# Nanobody variants against ribosomal protein uL18

A loop leucine, flanked by a lysine and a glutamate, marks this site on bacterial uL18, a protein of the large ribosomal subunit. The neighbouring helices offer more leucines among charged side chains.

Target sequence: MKVLLRSKRSRAKTKGSASRPRLSVFRSNRFVYTQIIDDEKGVTLVSANEKELKLEGKAVEKAKELGLLIAKKAKAAKISAIVFDRGSYKYHGRVKQIAEGAREGGLKF

Starting nanobody: QLQLVESGGGLVQAGGSMRLSCAASRNIGDDYVGWHRQAPGKQRELVAKIYFSSIYYADSVKGRFTISRDNTKNTVYLQMNSLKVEDTAVYYCAAVDVLSQKLYWGQGTQVTVSS

All structures and binding outcomes here are computational estimates, and none has been measured. Numbering runs sequentially along each chain, not by an antibody scheme. Residues belong to the binder unless marked as the target's, and each mutant is made from the incumbent, the best design so far.

## Leucine 103 to phenylalanine

The swap puts an aromatic ring in place of CDR3's Leu103, whose contacts are unknown because the starting design has no reliable placement on the target. Relative to the incumbent, it makes the predicted interaction neither stronger nor weaker. The mutant's placement is also uncertain, and leucine stays.

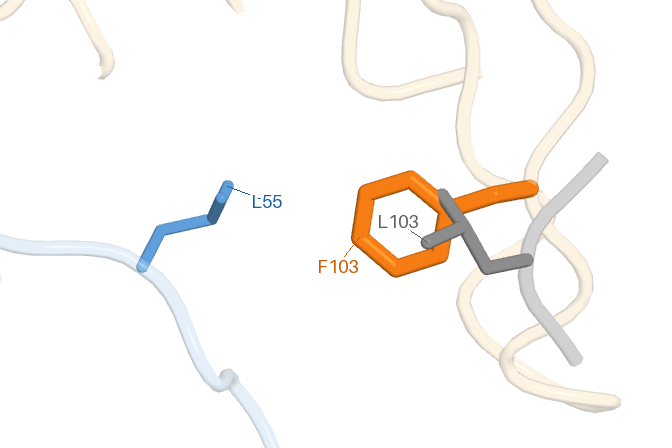
Leucine 103 to phenylalanine near target Leu55, with the old side chain gray, the new one orange and target residues blue. In every panel, a dashed line is a polar contact in that particular model; the text counts only contacts that most of the models share.

## Leucine 99 to tyrosine

Leu99 in CDR3, also without known partners, becomes a larger, more polar tyrosine. This mutant's predicted binding underperforms the incumbent's. There are no dependable contacts to explain why.

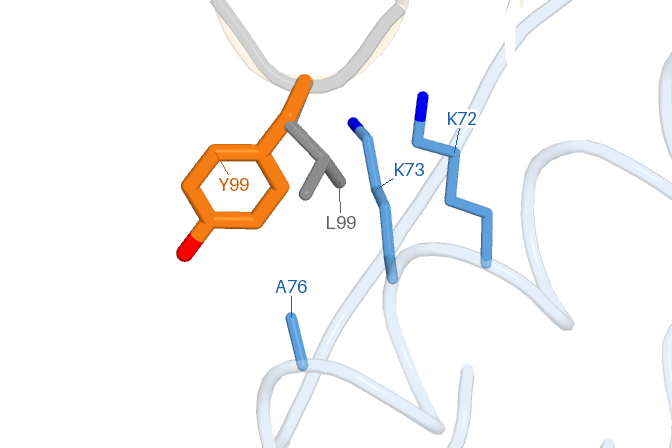
Leucine 99 to tyrosine, with target Lys72, Lys73 and Ala76.

## Valine 98 to lysine

A positive charge replaces Val98 in CDR3, whose contacts are likewise unresolved. Set against the incumbent, the mutant's computed affinity comes out behind. Repulsion from this lysine-rich target is plausible, though neither design docks clearly enough to show it.

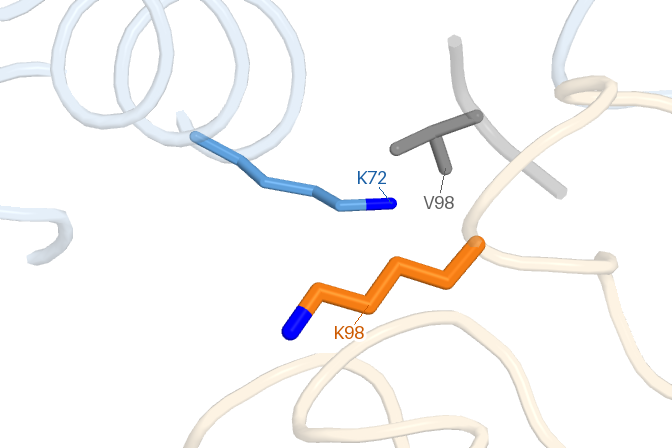
Valine 98 to lysine near target Lys72, with the old binder laid onto the new pose.

## Tyrosine 32 to tryptophan, tyrosine 56 to arginine, aspartate 97 to glycine

One residue changes in each CDR, none with established contacts. With these swaps in the binder, predicted affinity falls. The complex remains ill defined, and the loss cannot be assigned to any one swap.

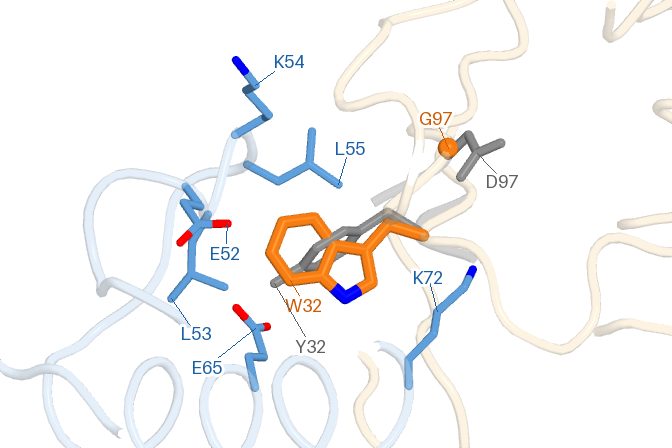
Tyrosine 32 to tryptophan and aspartate 97 to glycine, with target Glu52 through Leu55, Glu65 and Lys72.

## Phenylalanine 52 to glycine

Phe52 in CDR2, its partners unknown, loses its whole side chain. The effect on modelled binding, judged against the incumbent, is an improvement, and the swap is carried forward.

The binder now takes a definite position, with Gly52 just grazing target Leu68 and Glu104. Since glycine offers so little contact, it probably helps by making room or by letting the loop turn more easily.

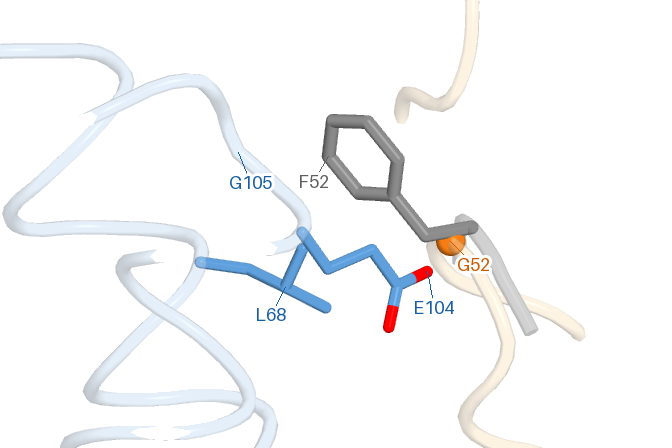
Phenylalanine 52 to glycine, with target Leu68, Glu104 and Gly105.

## Tyrosine 56 to lysine

Lysine replaces Tyr56, a CDR2 residue that brushes target Glu56 and Gly57. Relative to the incumbent, the swap makes the predicted interaction weaker. The binder no longer docks reliably, suggesting that a flat ring suits this target loop better than a flexible, charged chain.

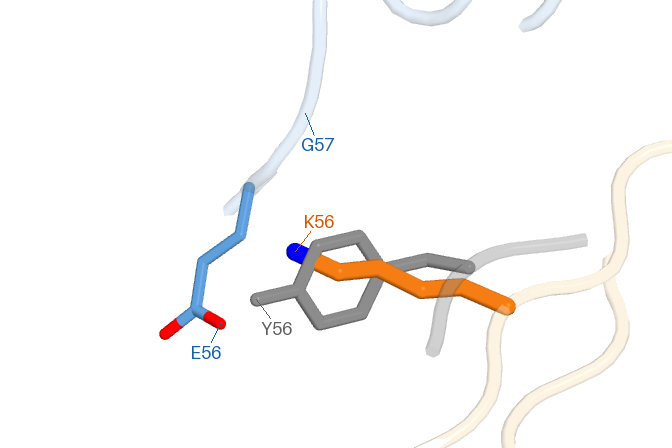
Tyrosine 56 to lysine, with target Glu56 and Gly57.

## Tyrosine 32 to isoleucine, valine 96 to leucine, glutamine 101 to glycine

Tyr32 in CDR1 and Val96 in CDR3 make no consistent contact, while Gln101 in CDR3 rests on target Glu52 and hydrogen-bonds to its backbone. The mutant's predicted binding far outperforms the incumbent's, and all three swaps are kept.

Ile32 now lies against target Leu53 and Leu55, and Leu96 against target Leu53 and Lys54. The Gly101 backbone hydrogen-bonds to target Lys54. The salt bridge to target Lys72 passes from Asp31 to Asp30, Ser54 meets target Lys64, and Tyr56 meets target Glu61, while Tyr51 and Ser54 give up hydrogen bonds. A hydrophobic cluster around the target leucines probably explains the gain, although no swap is isolated.

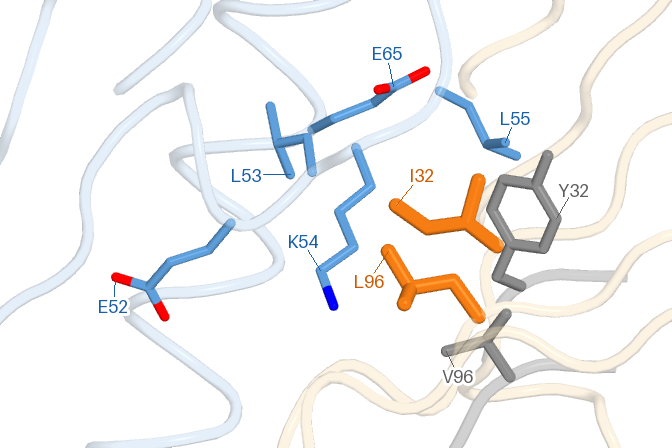
Tyrosine 32 to isoleucine and valine 96 to leucine, with target Glu52 through Leu55 and Glu65.

## Tyrosine 51 to glycine, leucine 96 to tyrosine, glycine 101 to glutamate

Tyr51 in CDR2 covers target Glu65 and Leu68, Leu96 touches target Leu53 and Lys54, and Gly101 bonds to that same lysine. After the swaps, computed affinity comes out far behind the incumbent's. No reliable placement remains, perhaps because one packed spot is emptied while another is overfilled.

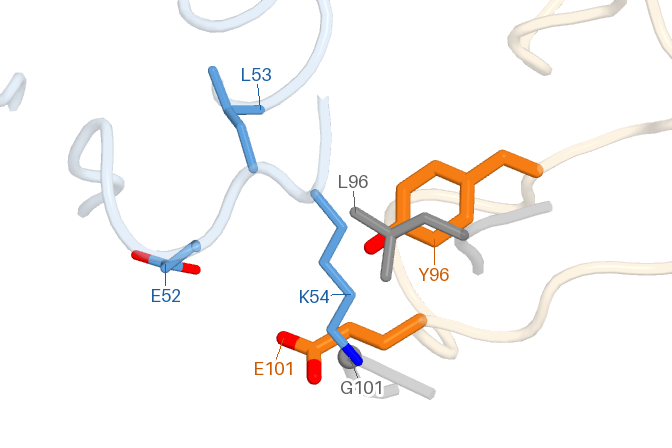
Leucine 96 to tyrosine and glycine 101 to glutamate, with target Glu52, Leu53 and Lys54.

## Serine 54 to arginine

Ser54 in CDR2 sits against target Lys64. When arginine takes its place, predicted affinity falls sharply. The docking becomes uncertain, and a long, positive side chain beside that lysine likely brings both crowding and repulsion.

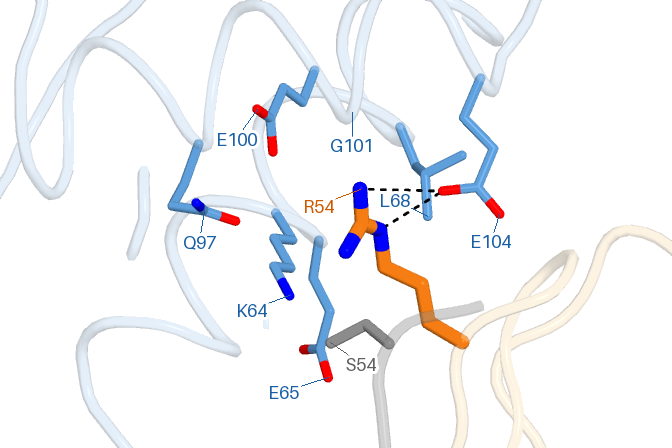
Serine 54 to arginine, with target residues including Lys64, Glu65, Leu68 and Glu104.

## Lysine 49 to glutamate, serine 53 to tyrosine, glycine 101 to glutamine

In CDR2, Lys49 forms a salt bridge with target Glu65, bonds to the backbone of target Glu56 and touches target Leu55. Ser53 hydrogen-bonds to target Lys64 and Glu104, and Gly101 to target Lys54. The swaps' effect on modelled binding is a large reduction.

The mutant has no dependable pose. Charge reversal beside target Glu65 is a likely cause, as is the added bulk at position 53.

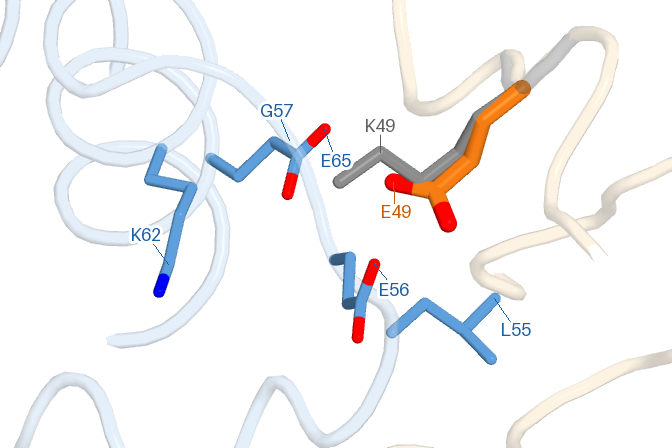
Lysine 49 to glutamate near target Leu55, Glu56 and Glu65, with the mutant laid onto the earlier design's pose.

## Aspartate 30 to glutamate, tyrosine 51 to asparagine, tyrosine 56 to leucine

Asp30 in CDR1 pairs with target Lys72, Tyr51 covers target Glu65 and Leu68, and Tyr56 spans target Gly57, Lys58 and Glu61. Relative to the incumbent, these swaps make the predicted interaction much weaker.

Glu30 still contacts target Lys72 but forms no salt bridge. Asn51 keeps only target Glu65, Leu56 keeps only target Glu61, and Ile32 leaves target Leu53. The lost charge pair and reduced packing probably add up.

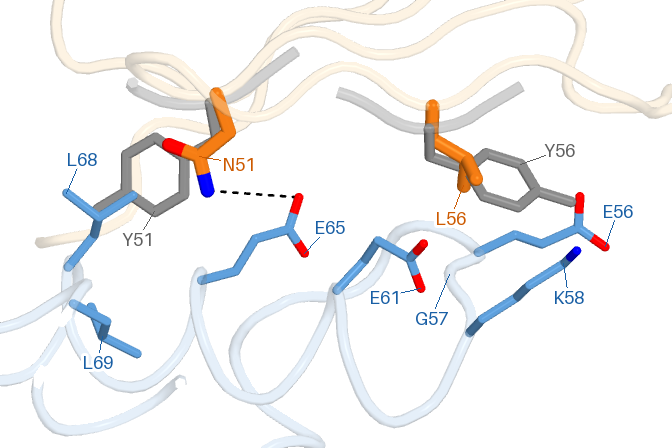
Tyrosine 56 to leucine and tyrosine 51 to asparagine, with target residues including Lys58, Glu61, Glu65 and Leu68.

## Glycine 52 to arginine, serine 53 to glutamine, isoleucine 55 to histidine

These swaps all fall in CDR2, where Gly52 grazes target Leu68 and Glu104, Ser53 bonds to target Lys64 and Glu104, and Ile55 skims target Glu61. The mutant's predicted binding underperforms the incumbent's by a wide margin. Its placement is unresolved, possibly because longer side chains keep this turn from approaching the target helices.

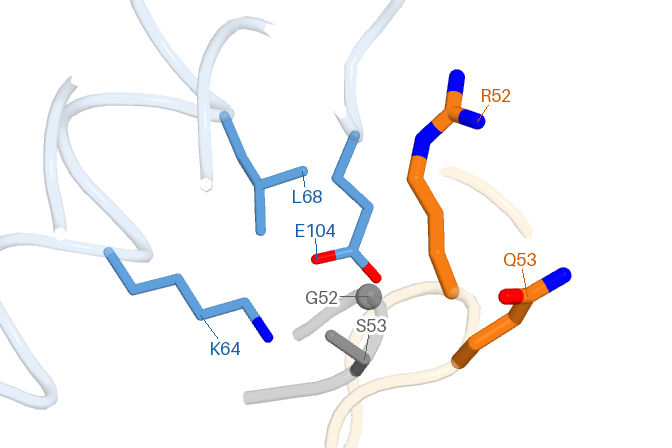
Serine 53 to glutamine and glycine 52 to arginine, with target Lys64, Leu68 and Glu104.

## Serine 100 to alanine, glycine 101 to glutamine, lysine 102 to aspartate

In CDR3, Ser100 and Lys102 have no lasting contact, and the Gly101 backbone bonds to target Lys54. Set against the incumbent, the mutant's computed affinity comes out ahead, and all three swaps are carried forward.

Gln101 keeps the backbone bond, rests against target Glu52 and Lys54, and hydrogen-bonds to the backbone of target Glu52. Elsewhere, binder Lys62 no longer sits close to the like-charged target Lys58. Glutamine's added contacts may explain the gain, but Ala100 and Asp102, though lacking steady contacts, could act through loop shape or charge.

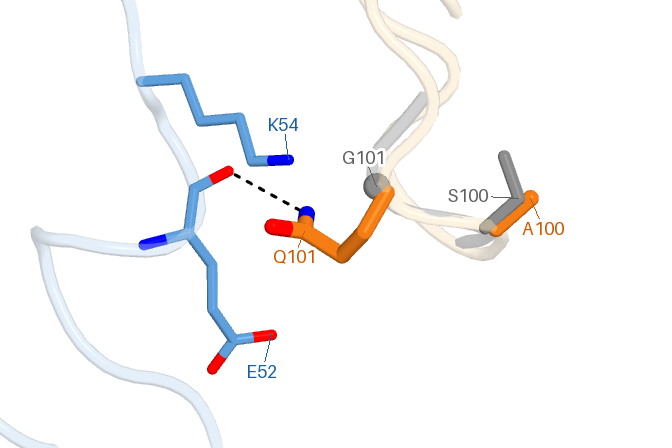
Glycine 101 to glutamine and serine 100 to alanine, with target Glu52 and Lys54.

## Tyrosine 56 to glutamine

Tyr56 lies across target Gly57, Lys58 and Glu61. With glutamine there, predicted affinity falls. Gln56 touches target Lys58 and bonds to its backbone but loses the other partners, and framework Leu46 leaves target Glu56. A new hydrogen bond apparently does not repay the loss of the ring's broad surface.

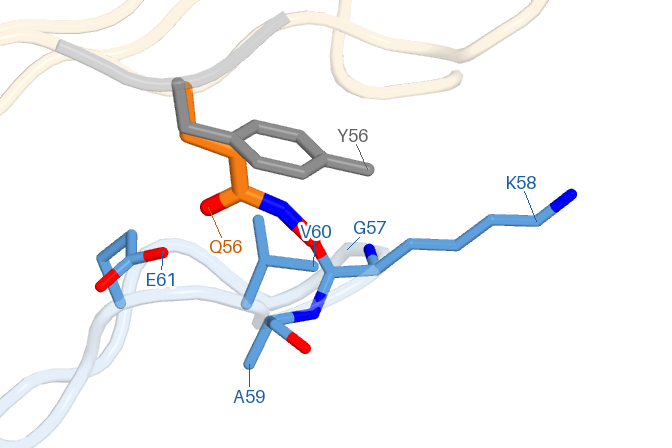
Tyrosine 56 to glutamine, with target Gly57 through Glu61.

## Lysine 49, leucine 99 and glutamine 101 to tyrosine

Lys49 engages target Leu55, Glu56 and Glu65, Leu99 rests on target Lys72 and Lys73, and Gln101 holds target Glu52 and Lys54. Judged against the incumbent, the effect of the three tyrosines is a large reduction in modelled binding. No clear pose survives. Losing the Lys49 salt bridge may matter, but any of the rings could fit poorly.

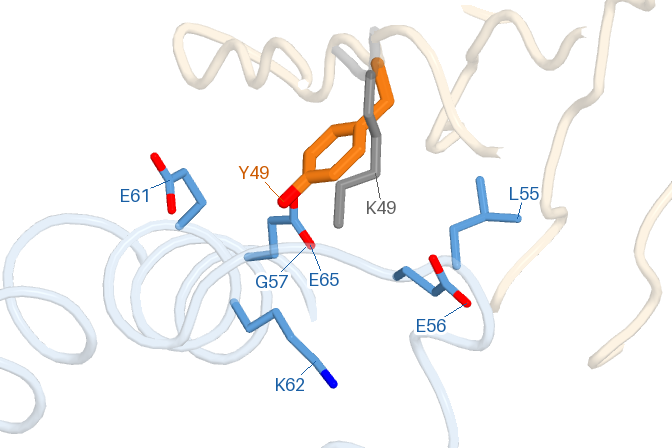
Lysine 49 to tyrosine near target Leu55, Glu56 and Glu65, with the mutant laid onto the earlier design's pose.

## Glycine 52 to phenylalanine, aspartate 102 to lysine, leucine 103 to alanine

Gly52 skims target Leu68 and Glu104, Asp102 has no regular partner, and Leu103 lies against target Leu55. The swaps make the predicted interaction much weaker than the incumbent's.

Phe52 reaches target Leu68, but Ala103 loses its contact, and both Tyr56 and framework Asp59 lose target Lys58. Bulk at position 52 may displace CDR2, consistent with the earlier single swap there.

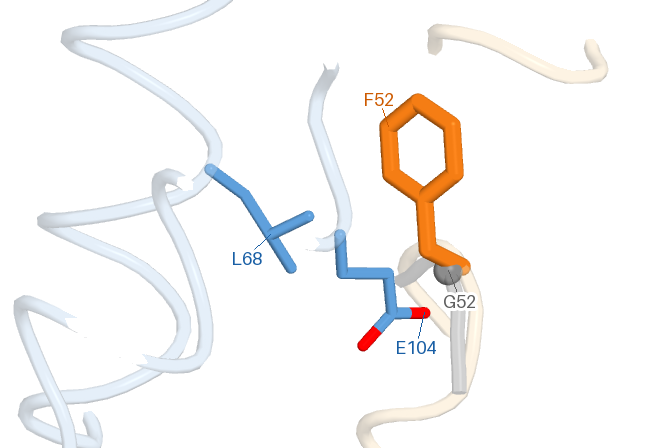
Glycine 52 to phenylalanine, with target Leu68 and Glu104.

## Tyrosine 51 to phenylalanine, glycine 52 to valine, glutamine 101 to asparagine

Tyr51 covers target Glu65 and Leu68, Gly52 grazes target Leu68 and Glu104, and Gln101 bonds to target Glu52 and Lys54. This mutant's predicted binding falls far short of the incumbent's.

Phe51 adds target Leu69, Val52 meets target Leu68, and Leu99 gains target Ala76. However, the shorter Asn101 disengages, Ser53 loses its backbone bond to target Glu104, and Tyr56 leaves target Lys58 and Glu61. The extra hydrophobic contact seems not to offset these losses.

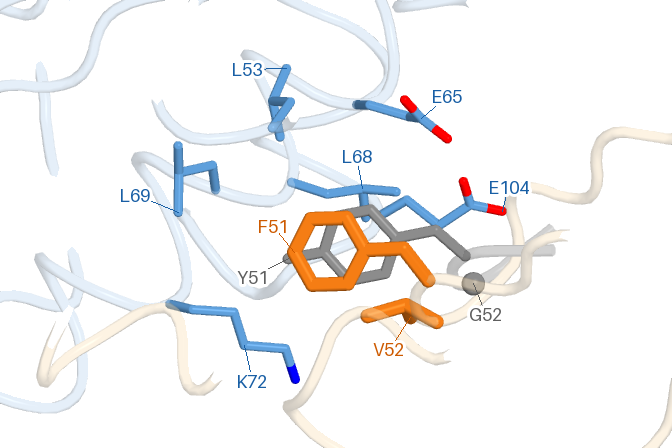
Tyrosine 51 to phenylalanine and glycine 52 to valine, with target residues including Glu65, Leu68, Leu69 and Glu104.

## Tyrosine 51 to phenylalanine, glutamine 101 to glycine, leucine 103 to valine

Tyr51 and Gln101 start from the same contacts, and Leu103 touches target Leu55. The mutant's computed affinity comes out far behind the incumbent's.

Phe51 again adds target Leu69, Gly101 retains only the backbone bond, and Val103 merely brushes target Lys54. Thinner CDR3 packing is a plausible cause, though the missing tyrosine hydroxyl may also count.

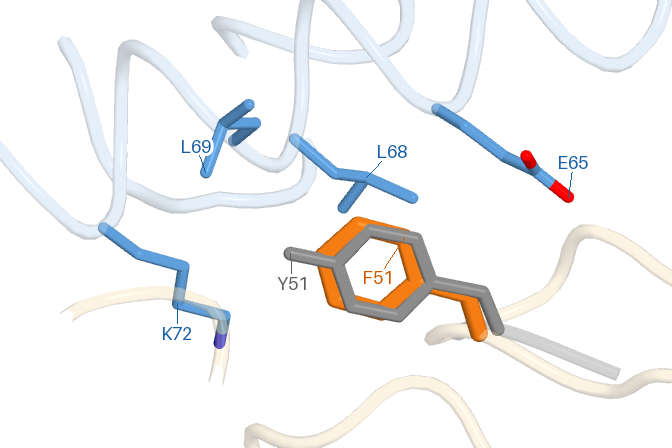
Tyrosine 51 to phenylalanine, with target Glu65, Leu68, Leu69 and Lys72.

## Leucine 103 to tryptophan

Leu103 sits against target Leu55. When tryptophan goes in, predicted affinity falls steeply.

Trp103 touches target Lys54 as well as Leu55, and Tyr51 and Ser54 gain hydrogen bonds. Yet Leu46, Ser54 and Tyr56 lose their packing against target Glu56, Lys64 and Lys58, respectively. The large ring probably shifts the whole binder. Phenylalanine's neutral result here comes from a design with no defined fit to disturb.

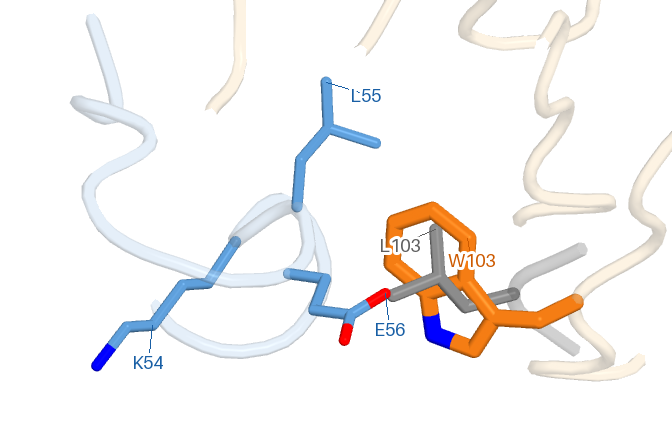
Leucine 103 to tryptophan, with target Lys54, Leu55 and Glu56.

## The final design and what uL18 wants

The best design overall is: QLQLVESGGGLVQAGGSMRLSCAASRNIGDDIVGWHRQAPGKQRELVAKIYGSSIYYADSVKGRFTISRDNTKNTVYLQMNSLKVEDTAVYYCAALDVLAQDLYWGQGTQVTVSS

It carries Ile32, Gly52, Leu96, Ala100 and Asp102, with position 101 back at its starting glutamine. Its predicted binding is far better than the start's, and its interface is modelled with confidence.

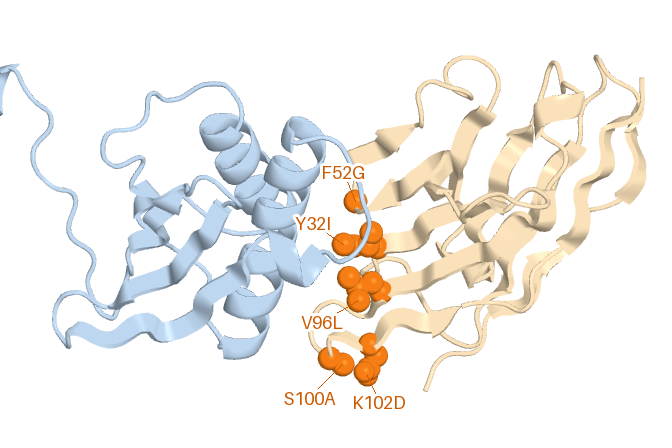
The final complex, with the target pale blue, the binder pale orange and side chains that differ from the start as orange spheres.

The predictions favor medium-sized aliphatic side chains around target Leu53 and Leu55, supplied by Ile32, Leu96 and Leu103. Val98 and Leu99 extend that packing along target Leu69, Lys72 and Lys73. Tyrosine is favored at position 56, across target Gly57, Lys58 and Glu61, and at position 51, over target Glu65 and Leu68.

The favored design also matches charges, pairing Lys49 with target Glu65, Asp30 with target Lys72, and Asp59 with target Lys58. Gln101 reaches the backbone of target Glu52. The CDR2 turn stays small, with Gly52 and Ser54 flanking Ser53, which bonds to target Lys64 and Glu104.

Single swaps argue against phenylalanine at 52, arginine at 54, lysine or glutamine at 56 and tryptophan at 103, and, in the starting design, against lysine at 98 and tyrosine at 99. The other preferences rest on grouped swaps or modelled contacts and are less certain. Overall, the predictions disfavor bulk that gains a local contact at the cost of packing elsewhere.